The target was an S1 motif domain-containing protein from Spiroplasma.

Target sequence: MGTIVNITITKIVDFGAFCDAEIDGKIYKGLIHISEIADAYVTNVADYVTVGQQMDGYVISVDESKDQAKLSLKRVSQ

Starting nanobody, numbered sequentially: QVQLQESGGGLVQAGGSLRLSCAASGRTFSTYLMGWYRQAPGKEREFVATINLSGRTKYADSVKGRFTISRDNAKNTVYLQMNSLKPEDTAVYYCAAAAPFDEYSIDLGIGEVDYWGQGTQVTVSS

Folding the sequences together gives this model.
Amino acid sequence: MGTIVNITITKIVDFGAFCDAEIDGKIYKGLIHISEIADAYVTNVADYVTVGQQMDGYVISVDESKDQAKLSLKRVSQ
Amino acid sequence: QVQLQESGGGLVQAGGSLRLSCAASGRTFSTYLMGWYRQAPGKEREFVATINLSGRTKYADSVKGRFTISRDNAKNTVYLQMNSLKPEDTAVYYCAAAAPFDEYSIDLGIGEVDYWGQGTQVTVSS
């Protein structure tokens, strides 16, 4: 995919954050893995995002059969 | 980025055993769902085994009771112990890693894999 989309953070977990991602007019369940939050070594996801926060996300991949997408925060500015 | 490097493949006679290792680079190994796939010539890549973040496992029916997946988060390594090998186990074996969409999931679909290893050949002679 490789596009930048609007996302809304919905849940924070130890391995990352879940979000709603709007991709081509459709809402996907998104995951931002902890390794994709920042270039720095991230130990606490909540230091970087908050539930309800709206922001840009870089689309890494999309699974159309499950309406799921994997996203990155660190790749948005690259 | 995670890089995966398999080792331990080779030629073994039917009934024999092999142990595959997959070393992962990167500092977040413990946050990935890990697994093994295999691909024989002319066939689709097929699921073998997964192990989730808490150590729960799932196996393909064709390998249950013969193969055991395990992980060592301190060594950033996942293993596949293969016992009672059969000629139909002949394939290139691939290590796989995925960011999980569910804290409890042990399912690792081929389309959910984020990182693949380069593969290691296992050949079982009759």
């Amino acid at each position: 995919m490789g596009t930048i989309v609007n996302i809304t953070i919905t849940k924070i977990v130890d391995f990352g954050a879940f979000c709603d991602a709007e991709i081509d007019g459709k809402i996907y369940k998104g995951l931002i893995h902890i390794s994709e939050i920042a270039d720095a070594y991230v130990t606490n996801v909540a230091d970087y995002v908050t539930v309800g926060q709206q922001m840009d996300g870089y689309v890494i991949s999309v699974d159309e059969s499950k309406d799921q997408a994997k996203l990155s925060l660190k790749r948005v500015s690259q | 980025q995670v890089q995966l490097q398999e080792s331990g493949g080779g030629l073994v006679q039917a009934g024999g055993s092999l142990r595959l290792s997959c070393a992962a680079s990167g500092r977040t190994f413990s946050t990935y769902l890990m697994g093994w796939y295999r691909q024989a010539p002319g066939k689709e890549r097929e699921f073998v085994a997964t192990i989730n973040l808490s150590g729960r496992t799932k196996y393909a029916d064709s390998v249950k009771g013969r193969f055991t997946i395990s992980r060592d988060n301190a060594k950033n390594t996942v293993y596949l112990q293969m016992n009672s090998l059969k000629p139909e186990d002949t394939a290139v074996y691939y290590c796989a890693a995925a960011a999980p969409f569910d804290e409890y999931s042990i399912d690792l679909g081929i389309g959910e894999v984020d990182y693949w290893g380069q593969g290691t050949q296992v050949t079982v002679s009759s």

All structures and changes in binding described here were computed, not measured.

The first variant, T31I, replaced a CDR1 threonine that lay against target F15 and I34 and hydrogen-bonded to target H33. Predicted affinity fell, and the starting design remained the current lead. No reliable structure emerged, but isoleucine may have been too bulky.

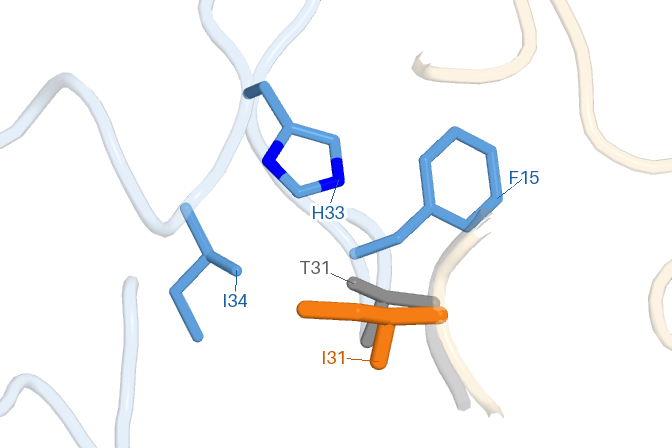
T31I beside target F15, H33 and I34, with the old side chain gray, the new one orange and target residues blue. In every panel, a dashed line is a polar contact in that particular model; the text goes by what most predictions agree on, which may be fewer bonds.

In CDR3, A99N enlarged an alanine that touched target H33 and made a backbone hydrogen bond to target K70. Computed binding went down. The complex was uncertain, though crowding was a plausible cause.

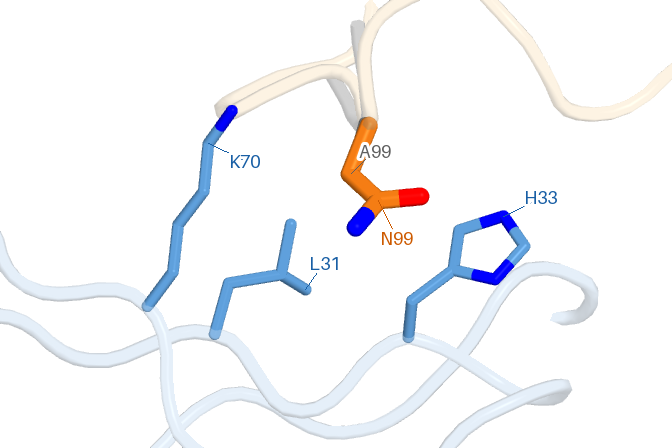
A99N with target L31, H33 and K70.

T31L+Y32H changed that same threonine and the adjacent tyrosine, which rested on target H33 and hydrogen-bonded to target S35. The calculation disfavored the pair. It yielded no dependable structure, and neither substitution could be blamed alone.

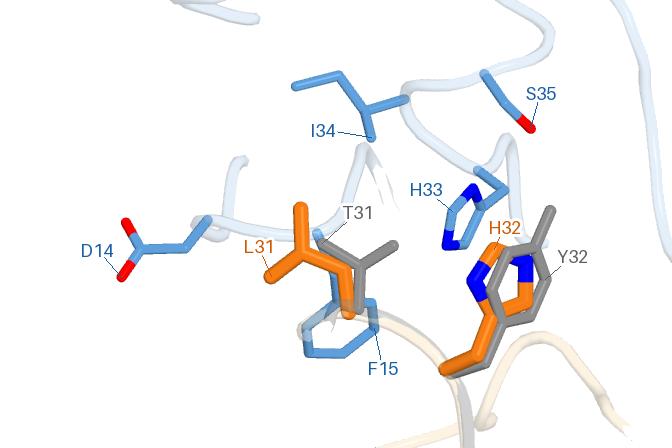
T31L+Y32H near target F15, H33, I34 and S35.

T28H replaced a CDR1 threonine that only grazed target H33, I34, S35 and Y41. Predicted affinity rose, making this the current lead. The histidine lay against target I34 and Y41 and hydrogen-bonded to the backbone of target V42. Its polar ring apparently spanned a gap that threonine could not.

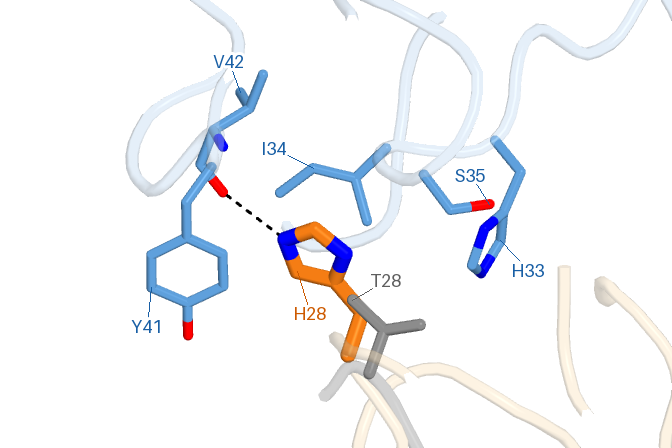
T28H among target I34, S35, Y41 and V42.

F101V shrank a CDR3 side chain that contacted target G30, L31, Q68, A69 and K70. Computed binding was essentially unchanged, and phenylalanine was retained. Valine still reached target Q68 and K70, while binder H28 gained contact with target S35, suggesting that the full ring was dispensable.

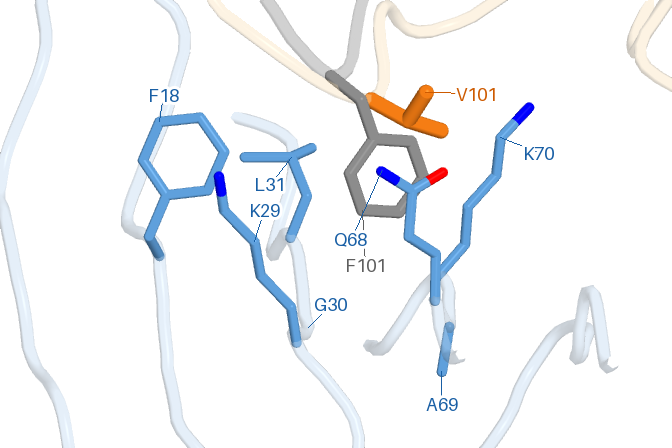
F101V with target G30, L31, Q68, A69 and K70.

H28T+E103L removed the histidine bonded to target V42 and a CDR3 glutamate touching target F15. This variant was far inferior by the score and could not be placed confidently. Losing the histidine probably contributed, but the leucine's share was unresolved.

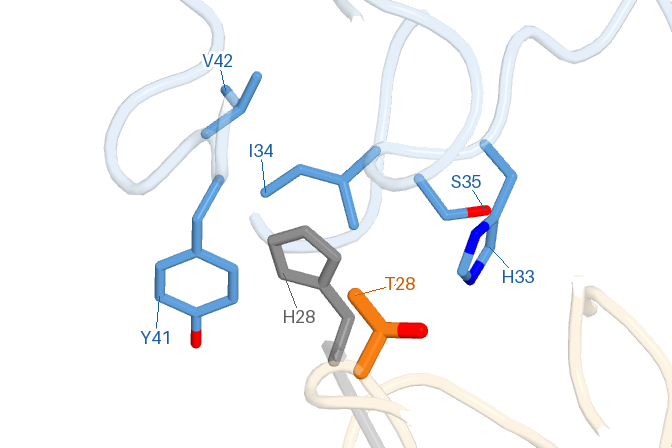
H28T beside target I34, Y41 and V42.

T31S+Y32F trimmed a methyl group from the threonine against target F15 and I34, and removed the tyrosine hydroxyl bonded to target S35. The calculation favored the pair, which joined the current lead. Serine kept the target F15 contact and a backbone hydrogen bond to target H33, and phenylalanine still rested on H33. Both old side-chain hydrogen bonds disappeared, but binder H28 gained contact with target S35 and V42. The smaller residues may together have let CDR1 settle closer.

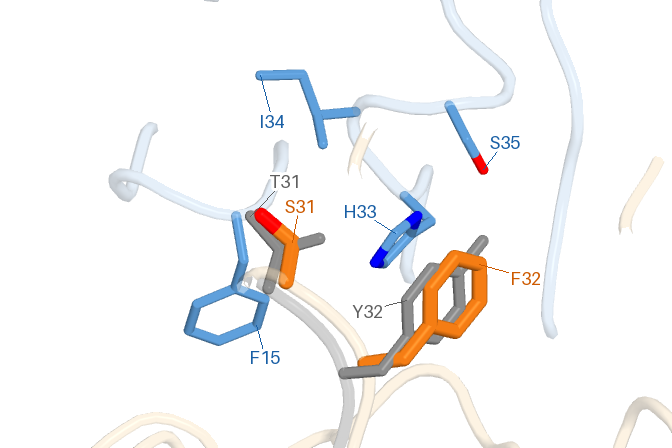
T31S+Y32F with target F15, H33, I34 and S35.

H28T alone then removed the ring lying along target I34, S35, Y41 and V42. Predicted affinity fell. Threonine reached only I34 and S35, which supported a role for the histidine's longer reach and its hydrogen bond.

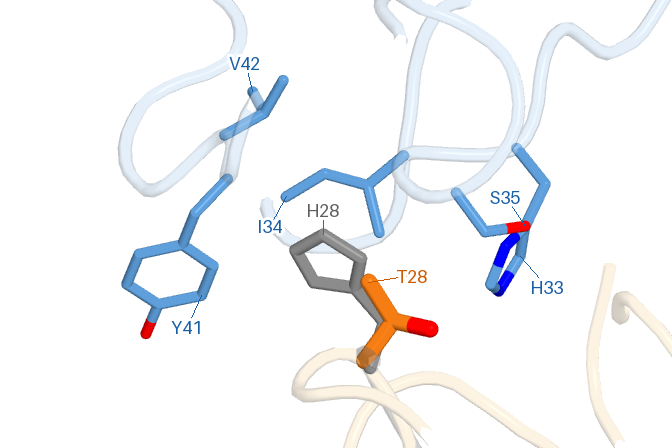
H28T near target I34, S35, Y41 and V42.

A99D put an acid in place of the alanine against target H33 and K70. Computed binding went down sharply, leaving no trustworthy structure. Despite the nearby lysine, the site may have lacked the room and solvent exposure that a carboxylate needs.

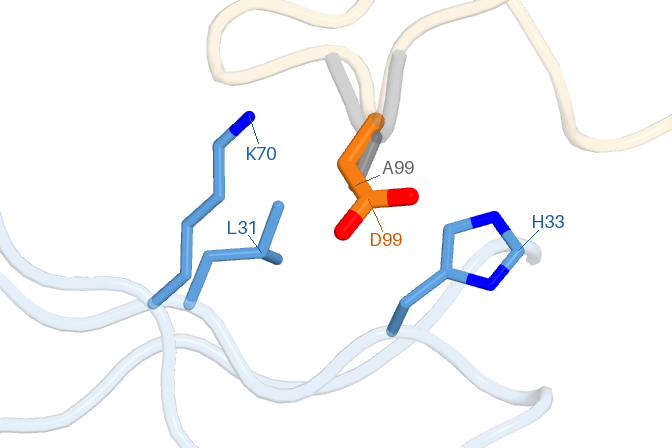
A99D beside target L31, H33 and K70.

S31Y+P100G altered a serine and a CDR3 proline that both touched target F15. By the model, this variant was less likely to bind. Tyrosine added contact with target D14 and I34, whereas glycine scarcely reached F15. Losing proline's packing and rigidity could have been responsible, although the tyrosine's bulk was also suspect.

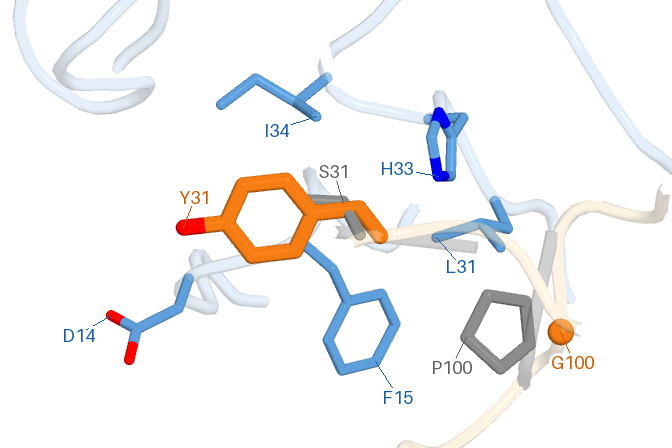
S31Y+P100G with target D14, F15, H33 and I34.

P100W exchanged the proline against target F15 for tryptophan. Predicted affinity fell steeply. No convincing complex was obtained, but the large ring may not have fitted, or the loop may have depended on proline for its shape.

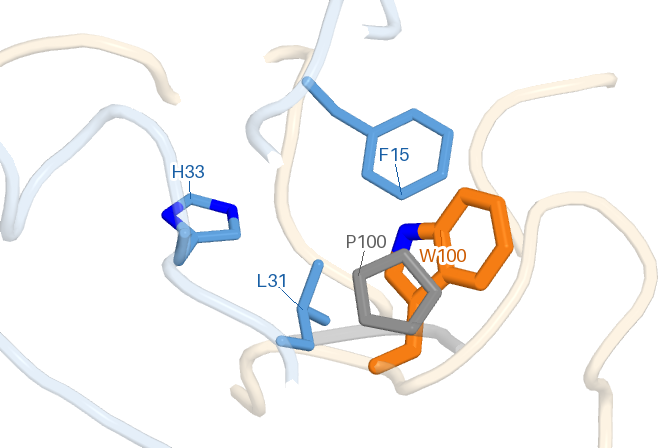
P100W near target F15, L31 and H33.

S54R+G109R placed arginines at CDR2 and CDR3 positions that had no consistent contact with the target. Computed binding went up, and both entered the current lead. Binder R54 formed a salt bridge with target D14. Binder R109 formed one with target D63 and lay against target K66 despite their like charges. The long, basic side chains probably helped by reaching unpaired acids, though neither was tested alone.

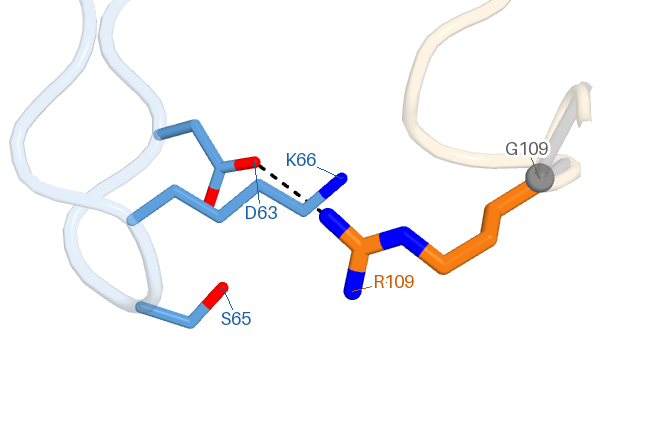
G109R with target D63, S65 and K66.

A99S+E103L changed the alanine against target H33 and K70, along with the glutamate that touched target F15 near the like-charged target D14. The result was inferior by the score. Both new residues preserved the packing, but the backbone hydrogen bond from position 99 vanished, as did the bridge from binder R54 to target D14. Those losses may have outweighed any relief of repulsion.

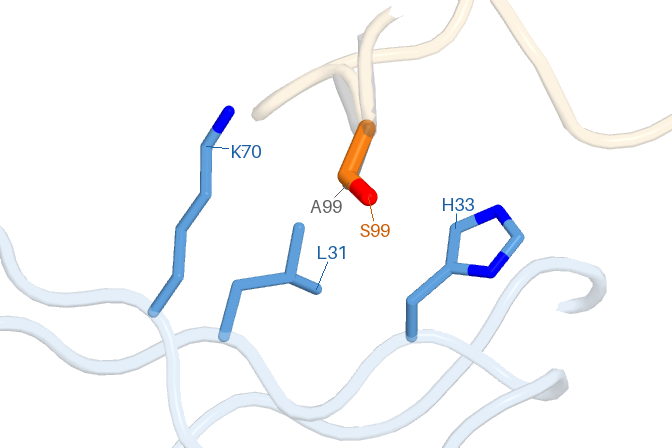
A99S beside target L31, H33 and K70.

H28T+F32Y restored the starting residues where histidine bonded to target V42 and phenylalanine rested on target H33. The calculation strongly disfavored it. Tyrosine regained its hydrogen bond to target S35, but threonine lost target Y41 and V42. The drop exceeded that for H28T alone, hinting that phenylalanine mattered too, although the current lead had changed between the tests.

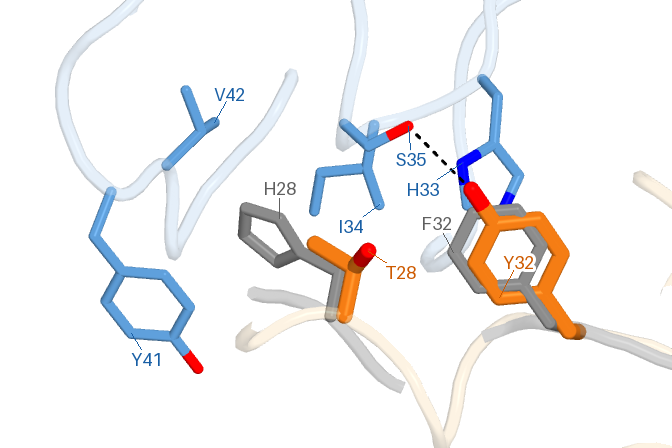
H28T+F32Y among target H33, S35, Y41 and V42.

E112Y replaced a CDR3 glutamate that formed a salt bridge with target K66, sat near the acidic target D63 and made a backbone hydrogen bond to target K70. Predicted affinity fell. Tyrosine kept the backbone bond and hydrogen-bonded to D63, which apparently did not compensate for the lost salt bridge.

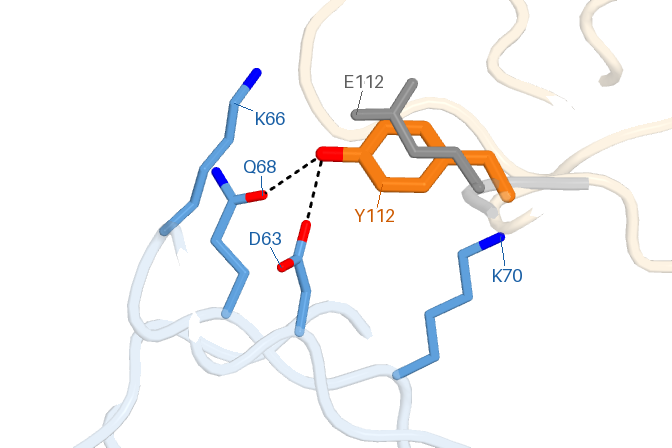
E112Y with target D63, K66 and K70.

R27K swapped the CDR1 arginine lying against target Y41 for lysine. Computed binding held about level, and arginine stayed. Lysine made the same contact, so either long, basic side chain seemed adequate.

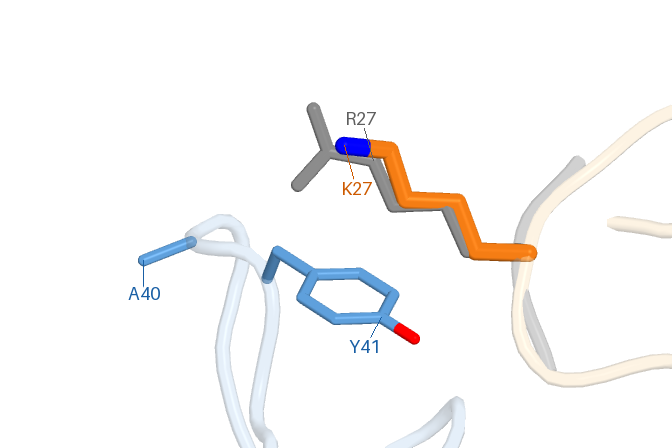
R27K beside target A40 and Y41.

L53Y+Y115F changed a CDR2 leucine against target F15 and a CDR3 tyrosine that brushed target E36 and R75. By the model, the variant was much less likely to bind. Binder Y53 still touched F15, while binder F115 made no lasting contact. Binder E103 gained a salt bridge with target K11 and contact with target V13, but binder A99 lost its backbone bond to target K70. Either substitution might have shifted CDR3 unfavorably.

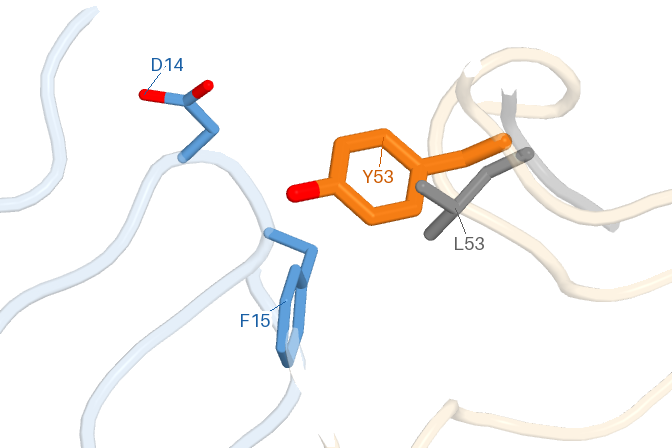
L53Y near target D14 and F15.

I106A shortened a CDR3 isoleucine that had no persistent contact with the target. Predicted affinity rose greatly, and the substitution was kept. Alanine made no such contact either, so the interface contacts did not explain the gain. An effect on loop conformation was one possibility.

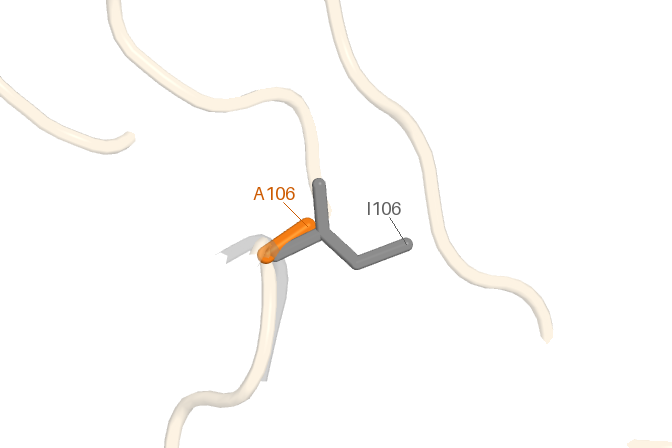
I106A, with no target residue close enough to be drawn.

This last variant, T28H+T31S+Y32F+S54R+I106A+G109R, was the best overall. It was far superior to the starting design by the score, and its interface was predicted with confidence.

Final sequence: QVQLQESGGGLVQAGGSLRLSCAASGRHFSSFLMGWYRQAPGKEREFVATINLRGRTKYADSVKGRFTISRDNAKNTVYLQMNSLKPEDTAVYYCAAAAPFDEYSADLRIGEVDYWGQGTQVTVSS

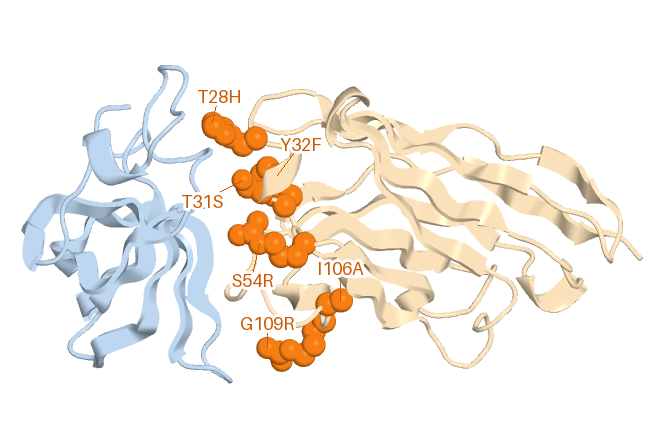
The final complex, with the target pale blue, the binder pale orange and side chains that differ from the start as orange spheres.

The predictions favored a binder that covered target F15 and H33 closely, using S31, F32, L53, A99 and P100. Position 28 called for histidine, whose polar ring reached target Y41 and the backbone of target V42. Around this core, the calculation favored complementary charges: binder R54 and R109, introduced together, opposite target D14 and D63, and binder E112 opposite target K66. Binder D114 paired with target K70 but was never varied. Alanine was strongly preferred to isoleucine at binder position 106, while lysine at 27 and valine at 101 were tolerated.

The predictions argued against giving up binder H28 or the charge of E112. They also disfavored every variant that enlarged binder position 31, 53, 99 or 100, although several of those carried a second substitution. In the model, this target rewarded compact side chains around F15 and H33, and longer polar or charged ones toward the edges of the site.